Fitting a minibinder to a DUF4252 protein from Maribacter

A methionine lies on one strand of our target, offering its long, flexible, oily side chain to whatever comes near. The target is a DUF4252 domain-containing protein from Maribacter, possibly just one domain of it, and the binder is an 88-residue miniprotein. Everything we say about binding comes from computed structures and computed outcomes, with nothing measured.

The target sequence is: MQKLALLMVVLLMYSCMSSQKSEKSKGSGTIESTKIKALINPERFGKIENANTVIRIDLVKTLIEGTENEYYNQLKVLDTLNVNSAQELKQVLIDDTNYVWDLQNSNSSFDPQQQFILKNNDEQLTILLDENENKIAFMDLFGRKVISVTSGFPFFRKNLSDKK

The starting binder is: MNELIRKILKKVEEEVAGEPGNEGIKVELDLEGLKEDEDFDTVSLLFRIFRNGKLLISAYAAIPGRKDSDKLYKTTLKIAKQIIEALQ

Here is the predicted structure of the unmutated complex.
């Protein structure tokens, strides 16, 4: 009886592992979102799924002319992504495989230079990107959640999200 | 310390709301929705711009001058005006 029960557990584990591996295929499998949804919470995750508009806004720290070390933030970009770029961003954000889950960076810096605002009417979620540290943040009124992204994260490429 | 910062942010919100031509415009500057950069010379802010009660945009900026109230006020006000102008 114990040997039969162990066999059944092993078979279930094999079935589960096989299903998981086959679903990582690009463009054909179901995107797995369980971990990112838990991290940022279901309400923020819903804002990603429900967003119908994505706005890019870049507020760049800029030296004041005629000074050595006085800076202000200058609005450099404010535009709306086209439908294809917006959809691509959303698919990247909900995919667990784009994040590093076993890394702890309590002391590492986060200095974002890019941001996207996901919106649907009055619902908004702000996405901050730090390409230098390979980090992304999900931000709203209730705070922010910062997480490391993989080194191959397509969002950090210039042509991924930039349909200027 | 945070109370002084919140007073400055409130003054920016009031200045924007009282400016001629900003009828129906409201700016909310949210420090509570962000972790403070306590060890740095910046204040992390979420700028929420409303028109007639409808949220137009939520934009993030890290504002230099945490220990310089005049600089914090002027810089934050300038950013808010830039965003509002760009939304026209």
């Amino acid at each position: 009886m114990q040997k039969l029960a162990l066999l059944m557990v092993v078979l279930l584990m094999y079935s589960c592992m096989s299903s998981q591996k086959s679903e990582k295929s690009k463009g054909s499998g179901t995107i797995e979102s369980t971990k990112i949804k838990a991290l940022i919470n279901p309400e923020r995750f819903g804002k990603i799924e429900n967003a119908n508009t994505v706005i890019r806004i870049d507020l760049v720290k800029t030296l004041i002319e005629g000074t050595e070390n006085e800076y202000y933030n200058q609005l450099k970009v404010l535009d709306t992504l086209n439908v294809n770029s917006a959809q691509e961003l959303k698919q990247v954000l909900i995919d667990d495989t784009n994040y590093v889950w076993d890394l702890q960076n309590s002391n590492s810096s986060f200095d974002p230079q890019q941001q996207f605002i996901l919106k649907n009417n009055d619902e908004q979620l702000t996405i901050l990107l730090d390409e230098n540290e390979n980090k992304i943040a999900f931000m709203d009124l209730f705070g922010r959640k910062v997480i490391s992204v993989t080194s191959g994260f397509p969002f950090f490429r210039k042509n991924l999200s930039d349909k200027k | 310390m945070n109370e002084l910062i919140r007073k400055i942010l409130k003054k920016v919100e009031e200045e924007v709301a009282g400016e001629p031509g900003n009828e129906g415009i409201k700016v909310e500057l949210d420090l509570e929705g962000l972790k403070e950069d306590e060890d740095f010379d910046t204040v992390s802010l979420l700028f929420r711009i409303f028109r007639n009660g409808k949220l137009l945009i939520s934009a993030y900026a890290a504002i230099p001058g945490r220990k310089d109230s005049d600089k914090l006020y002027k810089t934050t006000l300038k950013i808010a005006k830039q965003i509002i102008e760009a939304l026209q």

That methionine is Met139, and the site around it is built mostly of strands. At the outset, the binder's Leu56, Ser58, Tyr60 and Ala62 make backbone hydrogen bonds to the target, while its second helix rests against the target's Tyr72 and Leu75. Each candidate is made from the current lead, the best design so far, and compared with it.

We begin with alanine 62 to glycine. Ala62, on the binder's fourth strand, makes a backbone hydrogen bond to the target's Asn73. The edit is predicted to destabilize the complex severely. Gly62 loses that bond and only grazes Tyr72 and Asn73. A backbone bond needs no side chain, but glycine is very flexible and a poor strand former, so it probably fails to hold the backbone in position. The starting design remains the lead.

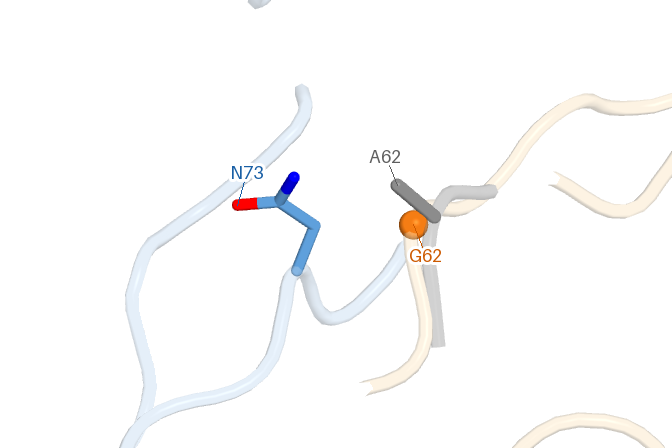
Alanine 62 to glycine beside the target's Asn73, with the old side chain in gray, the new in orange and target residues in blue. Here and below, any dashes link polar atoms that lie close in one sampled model; the discussion ignores those that don't recur across predictions.

Next come glutamate 32 to valine and leucine 46 to tyrosine, on the binder's first and second strands. Glu32 just brushes the target's Leu141, and Leu46 sits loosely by Thr126, Met139, Asp140 and Leu141. The modelled interaction gets stronger. Val32 settles against Met139 and Leu141. Tyr46 presses against the residues that leucine only approached, and hydrogen bonds to Thr126 and the backbone of Met139. Elsewhere, the binder's Gln82 and Ala86 gain contacts, while Ser58 loses its bond to Thr126. Fuller coverage of an oily patch is the likely benefit, though we cannot divide the credit. Both edits enter the lead.

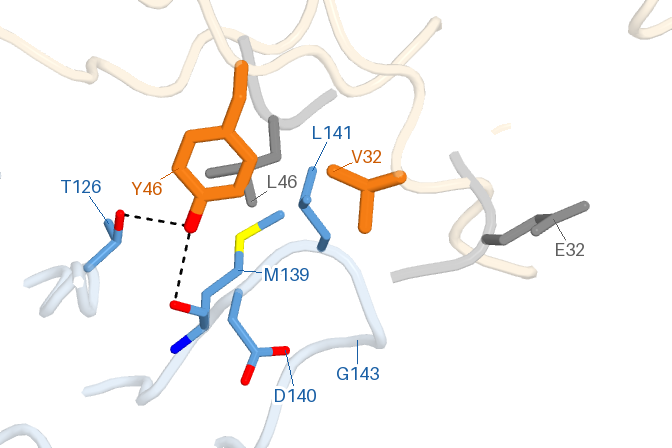
Leucine 46 to tyrosine and glutamate 32 to valine, with the target's Thr126, Met139, Asp140 and Leu141.

Now take valine 32 to alanine with serine 58 to glycine. Val32 lies against Met139 and Leu141, while Ser58, in a binder loop, holds the target's Gln124 through both backbone and side chain. This pair is computed to be unfavorable. Ala32 hardly reaches Met139, Gly58 keeps only the backbone bond, and the binder's Tyr46 slips off Met139. Either truncation could be responsible, and neither is kept.

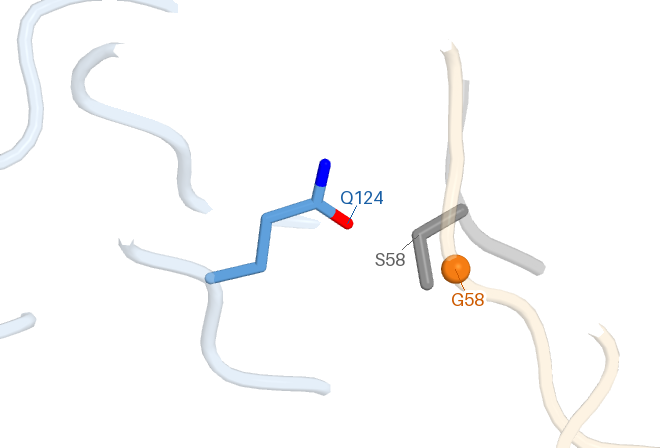
Serine 58 to glycine beside the target's Gln124.

Another candidate combines tyrosine 46 to leucine with lysine 78 to leucine. Tyr46 covers the Met139 patch and hydrogen bonds there, and Lys78, on the binder's second helix, forms a salt bridge with the target's Glu65. Here the modelled interaction gets weaker. Leu46 retains Asp140 and Leu141 but makes no hydrogen bonds, Leu78 leans on Tyr72, and the binder's Ser58 recovers its bond to Thr126. Giving up polar contacts in both places may add up to the loss. The lead stands.

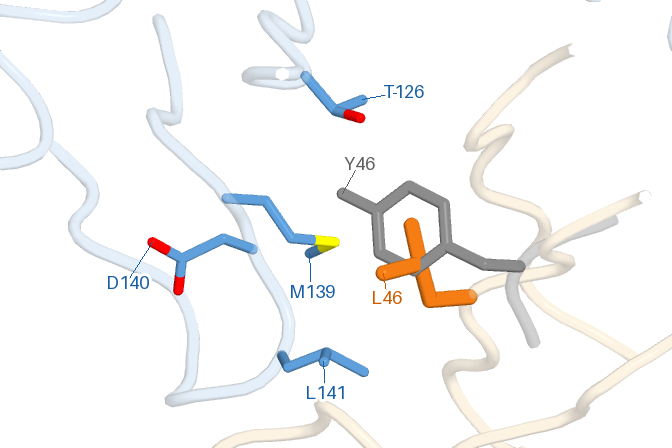
Tyrosine 46 to leucine, with the target's Thr126, Met139, Asp140 and Leu141.

What about valine 32 to alanine together with tyrosine 46 to alanine? Both original side chains lie against the target's Met139 and Leu141. The prediction is a greatly destabilized complex. Each alanine makes only glancing contact with Leu141, and the binder's Gln82 loses its hydrogen bond to Tyr72. Methyl groups are presumably too small to cover this patch, and we discard the pair.

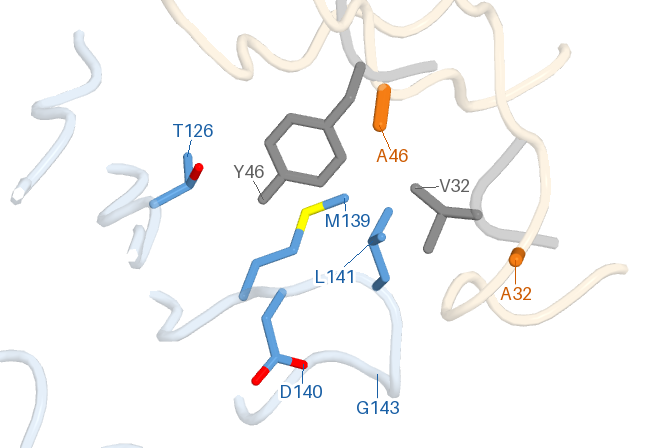
Tyrosine 46 to alanine and valine 32 to alanine, with the target's Thr126, Met139, Asp140 and Leu141.

We turn to aspartate 30 to phenylalanine and leucine 55 to tyrosine. Asp30, on the binder's first strand, touches the target's Leu141, and Leu55, on the third, touches Asp122 and Gln124. The combination is computed to be unfavorable. The rings meet the same partners as the residues they replace, so the contacts do not explain the result. The lead is unchanged.

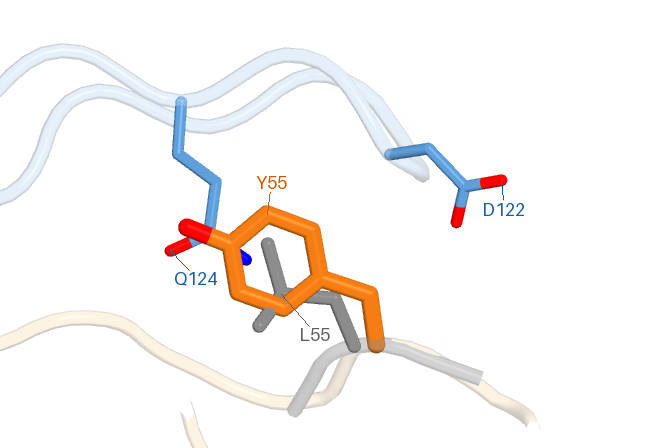
Leucine 55 to tyrosine near the target's Asp122 and Gln124, with the old binder laid onto the new pose.

Then comes lysine 54 to arginine, on the binder's third strand, where the lysine has no lasting contact with the target. The modelled interaction is essentially unchanged. Arginine finds no steady partner either, as we might expect when one positive side chain replaces another away from the contact surface. Lysine stays.

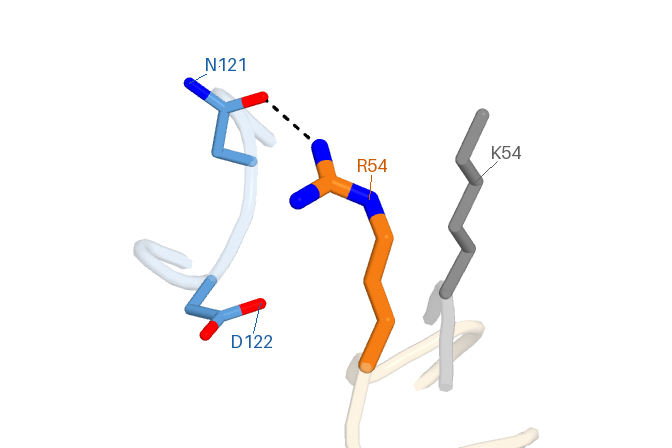
Lysine 54 to arginine, with the target's Asn121 and Asp122.

Consider leucine 34 to serine with tyrosine 46 to leucine. Leu34, on the binder's first strand, rests against the target's Met139, Gly143 and Arg144, and Tyr46 spans Thr126 and Met139 through Leu141. The pair is computed to be about neutral. Ser34 only skims Arg144 and Leu46 keeps just Leu141, but the binder's Leu55 and Ser58 gain backbone hydrogen bonds to Asp122 and Thr126. Those may offset the losses, so tyrosine is evidently not indispensable. Neither edit is adopted.

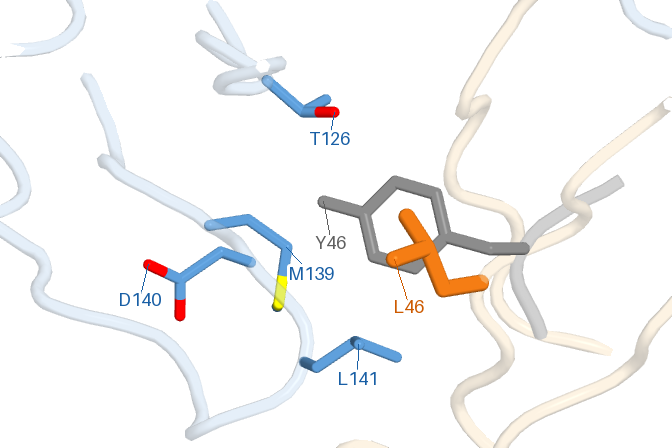
Tyrosine 46 to leucine, shown against the target's Thr126, Met139, Asp140 and Leu141.

Now we try lysine 78 to leucine alone, at the helix position that forms the salt bridge with the target's Glu65. Predicted stability stays about where it was. Leu78 lies against Tyr72, while the binder's Leu55 and Ala86 lose contact with Gln124 and Val77. An exposed salt bridge and a modest hydrophobic contact seem to be a roughly even trade. The lead keeps its lysine.

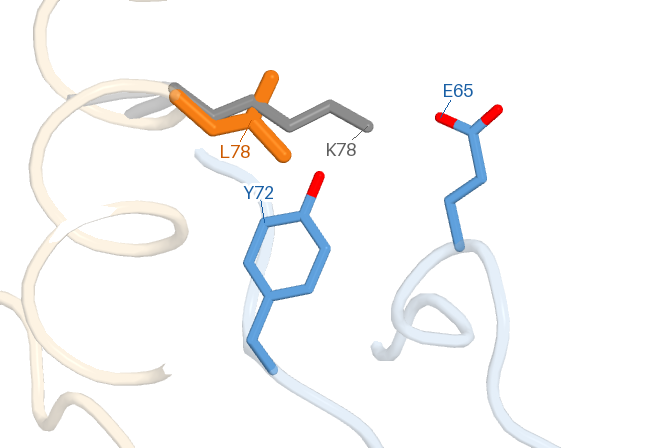
Lysine 78 to leucine, with the target's Glu65 and Tyr72.

Our next edit is alanine 59 to proline, in the loop between the binder's third and fourth strands. Ala59 is only in faint contact with the target's Ile57, Leu75, Gln115 and Ile117. This edit is predicted to stabilize the complex. The proline ring nestles against Ile57 and Ile117, although the binder's Leu55 and Ala86 again lose contacts. Proline probably fills a small hydrophobic space that alanine leaves open, and it may also stiffen the loop. It joins the lead.

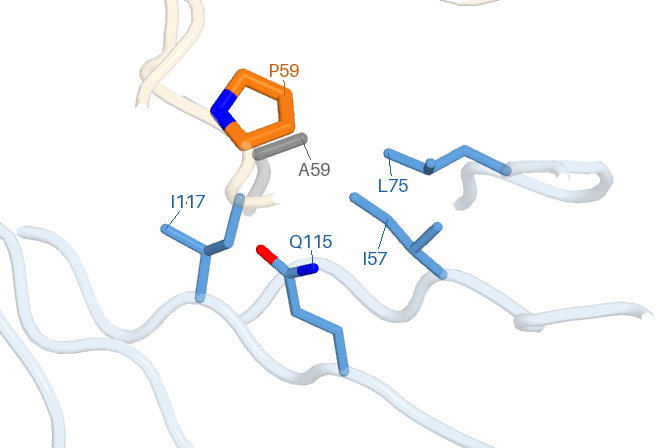
Alanine 59 to proline among the target's Ile57, Leu75, Gln115 and Ile117.

We return to the first strand with leucine 34 to arginine. The leucine touches the target's Met139, Gly143 and Arg144. With this edit, the modelled interaction weakens. Arg34 gives up those contacts and brings its positive charge close to Arg144. Since serine was tolerated here alongside another edit, repulsion is a likelier cause than the loss of leucine itself. Leu34 stays.

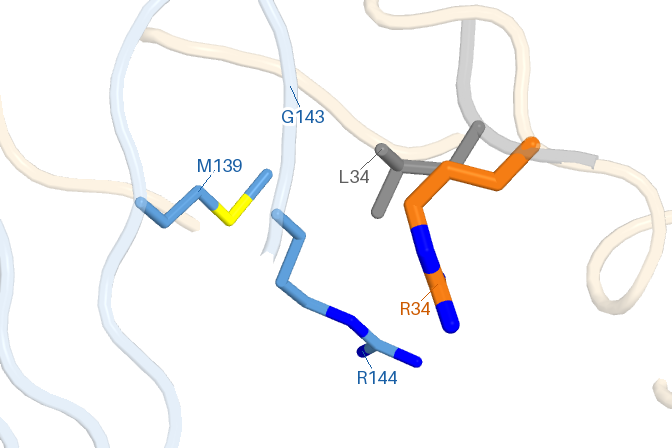
Leucine 34 to arginine, with the target's Met139, Gly143 and Arg144.

On the binder's second helix we have isoleucine 79 to serine. In the current lead, Ile79 sits against the target's Tyr72. The computation shows no real change in stability. Ser79 scarcely reaches the ring, which suggests that this contact contributes little. The edit is not carried forward.

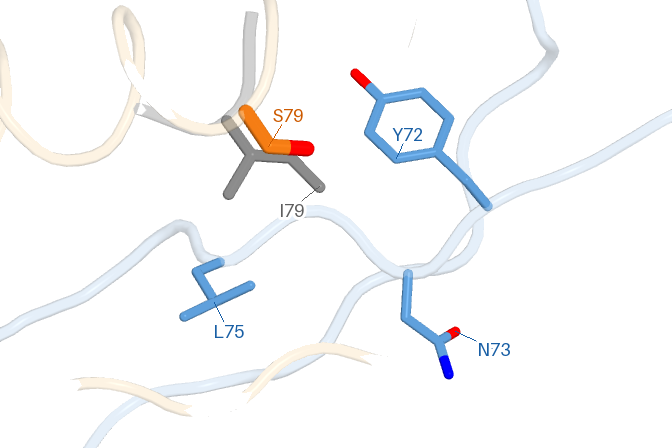
Isoleucine 79 to serine, with the target's Tyr72, Asn73 and Leu75.

Take next leucine 55 to arginine and proline 59 to phenylalanine. Leu55 touches the target's Asp122, and Pro59 sits against Ile57 and Ile117. Together the edits are predicted to destabilize the complex. Arg55 lies along Gln124 without a salt bridge to Asp122, and Phe59 leaves the isoleucines for Leu75. The binder's Arg48 and Ile79 gain contacts, but Leu34 comes away from its partners. The large ring may fit poorly and shift the binder, though the arginine could share the blame. We keep the lead.

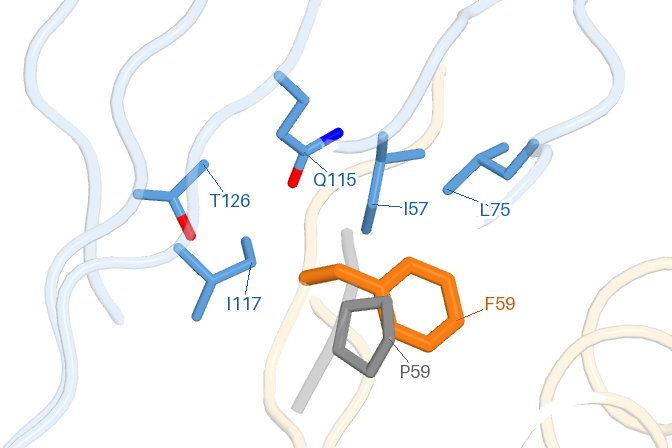
Proline 59 to phenylalanine, with the target's Ile57, Leu75, Gln115, Ile117 and Thr126.

Here is proline 59 to valine with proline 64 to tyrosine. Pro59 meets the target's Ile57 and Ile117, and Pro64, on the binder's fourth strand, meets the target's Ile64 and Tyr72. The modelled interaction holds about level. Val59 touches Ile57 and Leu75. Tyr64 pairs its backbone with Tyr71, reaches Lys61 and hydrogen bonds to Asp111. Meanwhile the binder's Val32 and Leu34 lose some of their hold around Met139 and Leu141, so gains and losses may cancel. Both prolines remain.

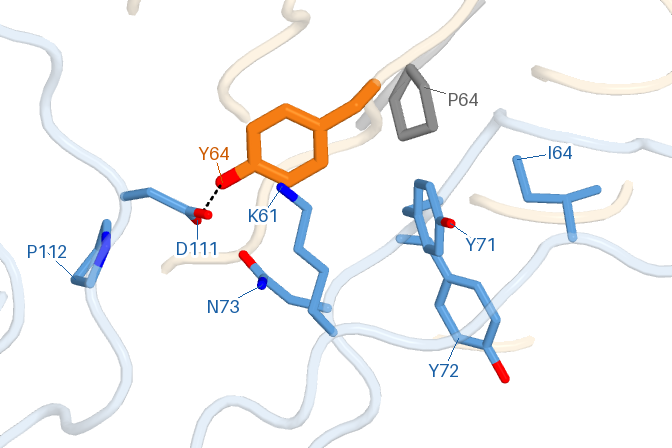
Proline 64 to tyrosine, with the target's Lys61, Ile64, Tyr71, Tyr72 and Asp111.

Now pair proline 64 to threonine with lysine 78 to leucine. Pro64 rests on the target's Ile64 and Tyr72, and Lys78 bridges to Glu65. This candidate is computed to be favorable. Thr64 makes a backbone hydrogen bond with the backbone of Tyr71, and Leu78 lies against Tyr72. The binder's Phe40, Arg48 and Leu55 gain contacts, while Asp30, Val32 and Leu34 shed some. Threonine suits strands and has the backbone NH that proline lacks, so it may extend the pairing. Leu78 alone was neutral in an earlier lead, which hints at threonine, but Tyr64 made the same bond without a net gain, and the two edits may work together. Both are kept.

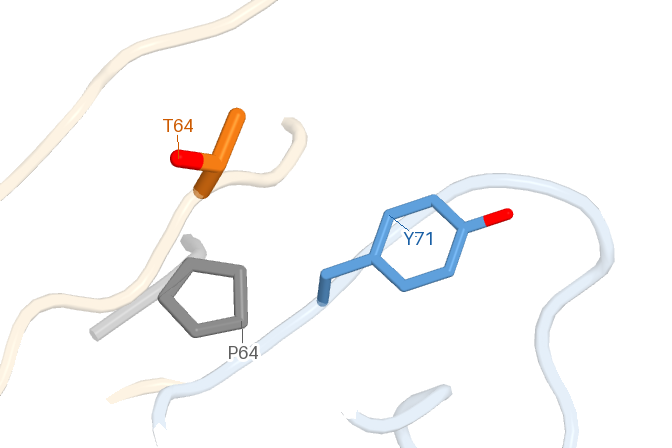
Proline 64 to threonine beside the target's Tyr71, with the old binder laid onto the new pose.

This is the best design overall, carrying Val32, Tyr46, Pro59, Thr64 and Leu78. Its modelled interaction is far stronger than the starting design's, and its interface is predicted with confidence.

The final sequence is: MNELIRKILKKVEEEVAGEPGNEGIKVELDLVGLKEDEDFDTVSLYFRIFRNGKLLISPYAAITGRKDSDKLYKTTLLIAKQIIEALQ

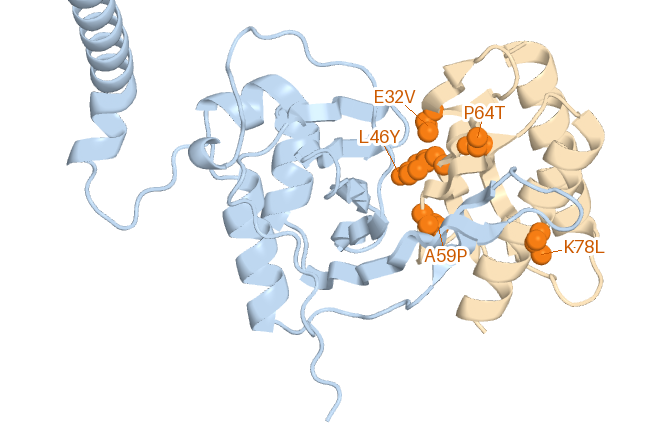
The whole final complex, with the target in pale blue, the binder in pale orange and side chains that differ from the start as orange spheres.

So what does this target want? The predictions favor a run of backbone hydrogen bonds, from binder positions 56, 58, 60, 62 and 64 to the target's Lys119, Gln124, Thr126, Gln115, Asn73 and Tyr71. They favor alanine over glycine at 62, a small polar serine at 58 and, in company with Leu78, threonine at 64.

Around that backbone, they favor hydrophobic cover for the target's Met139 and Leu141, supplied by valine at binder position 32 and tyrosine at 46, with Tyr60 also reaching Met139. At 59 they favor a compact nonpolar residue, with proline the best supported. Positions 54, 78 and 79 look more forgiving. What they suggest avoiding is glycine at 62, shrinking 32 and 46 together, and a positive charge at 34 next to the target's Arg144. Bulkier residues at 30, 55 and 59 also fare poorly, though we see them only in pairs.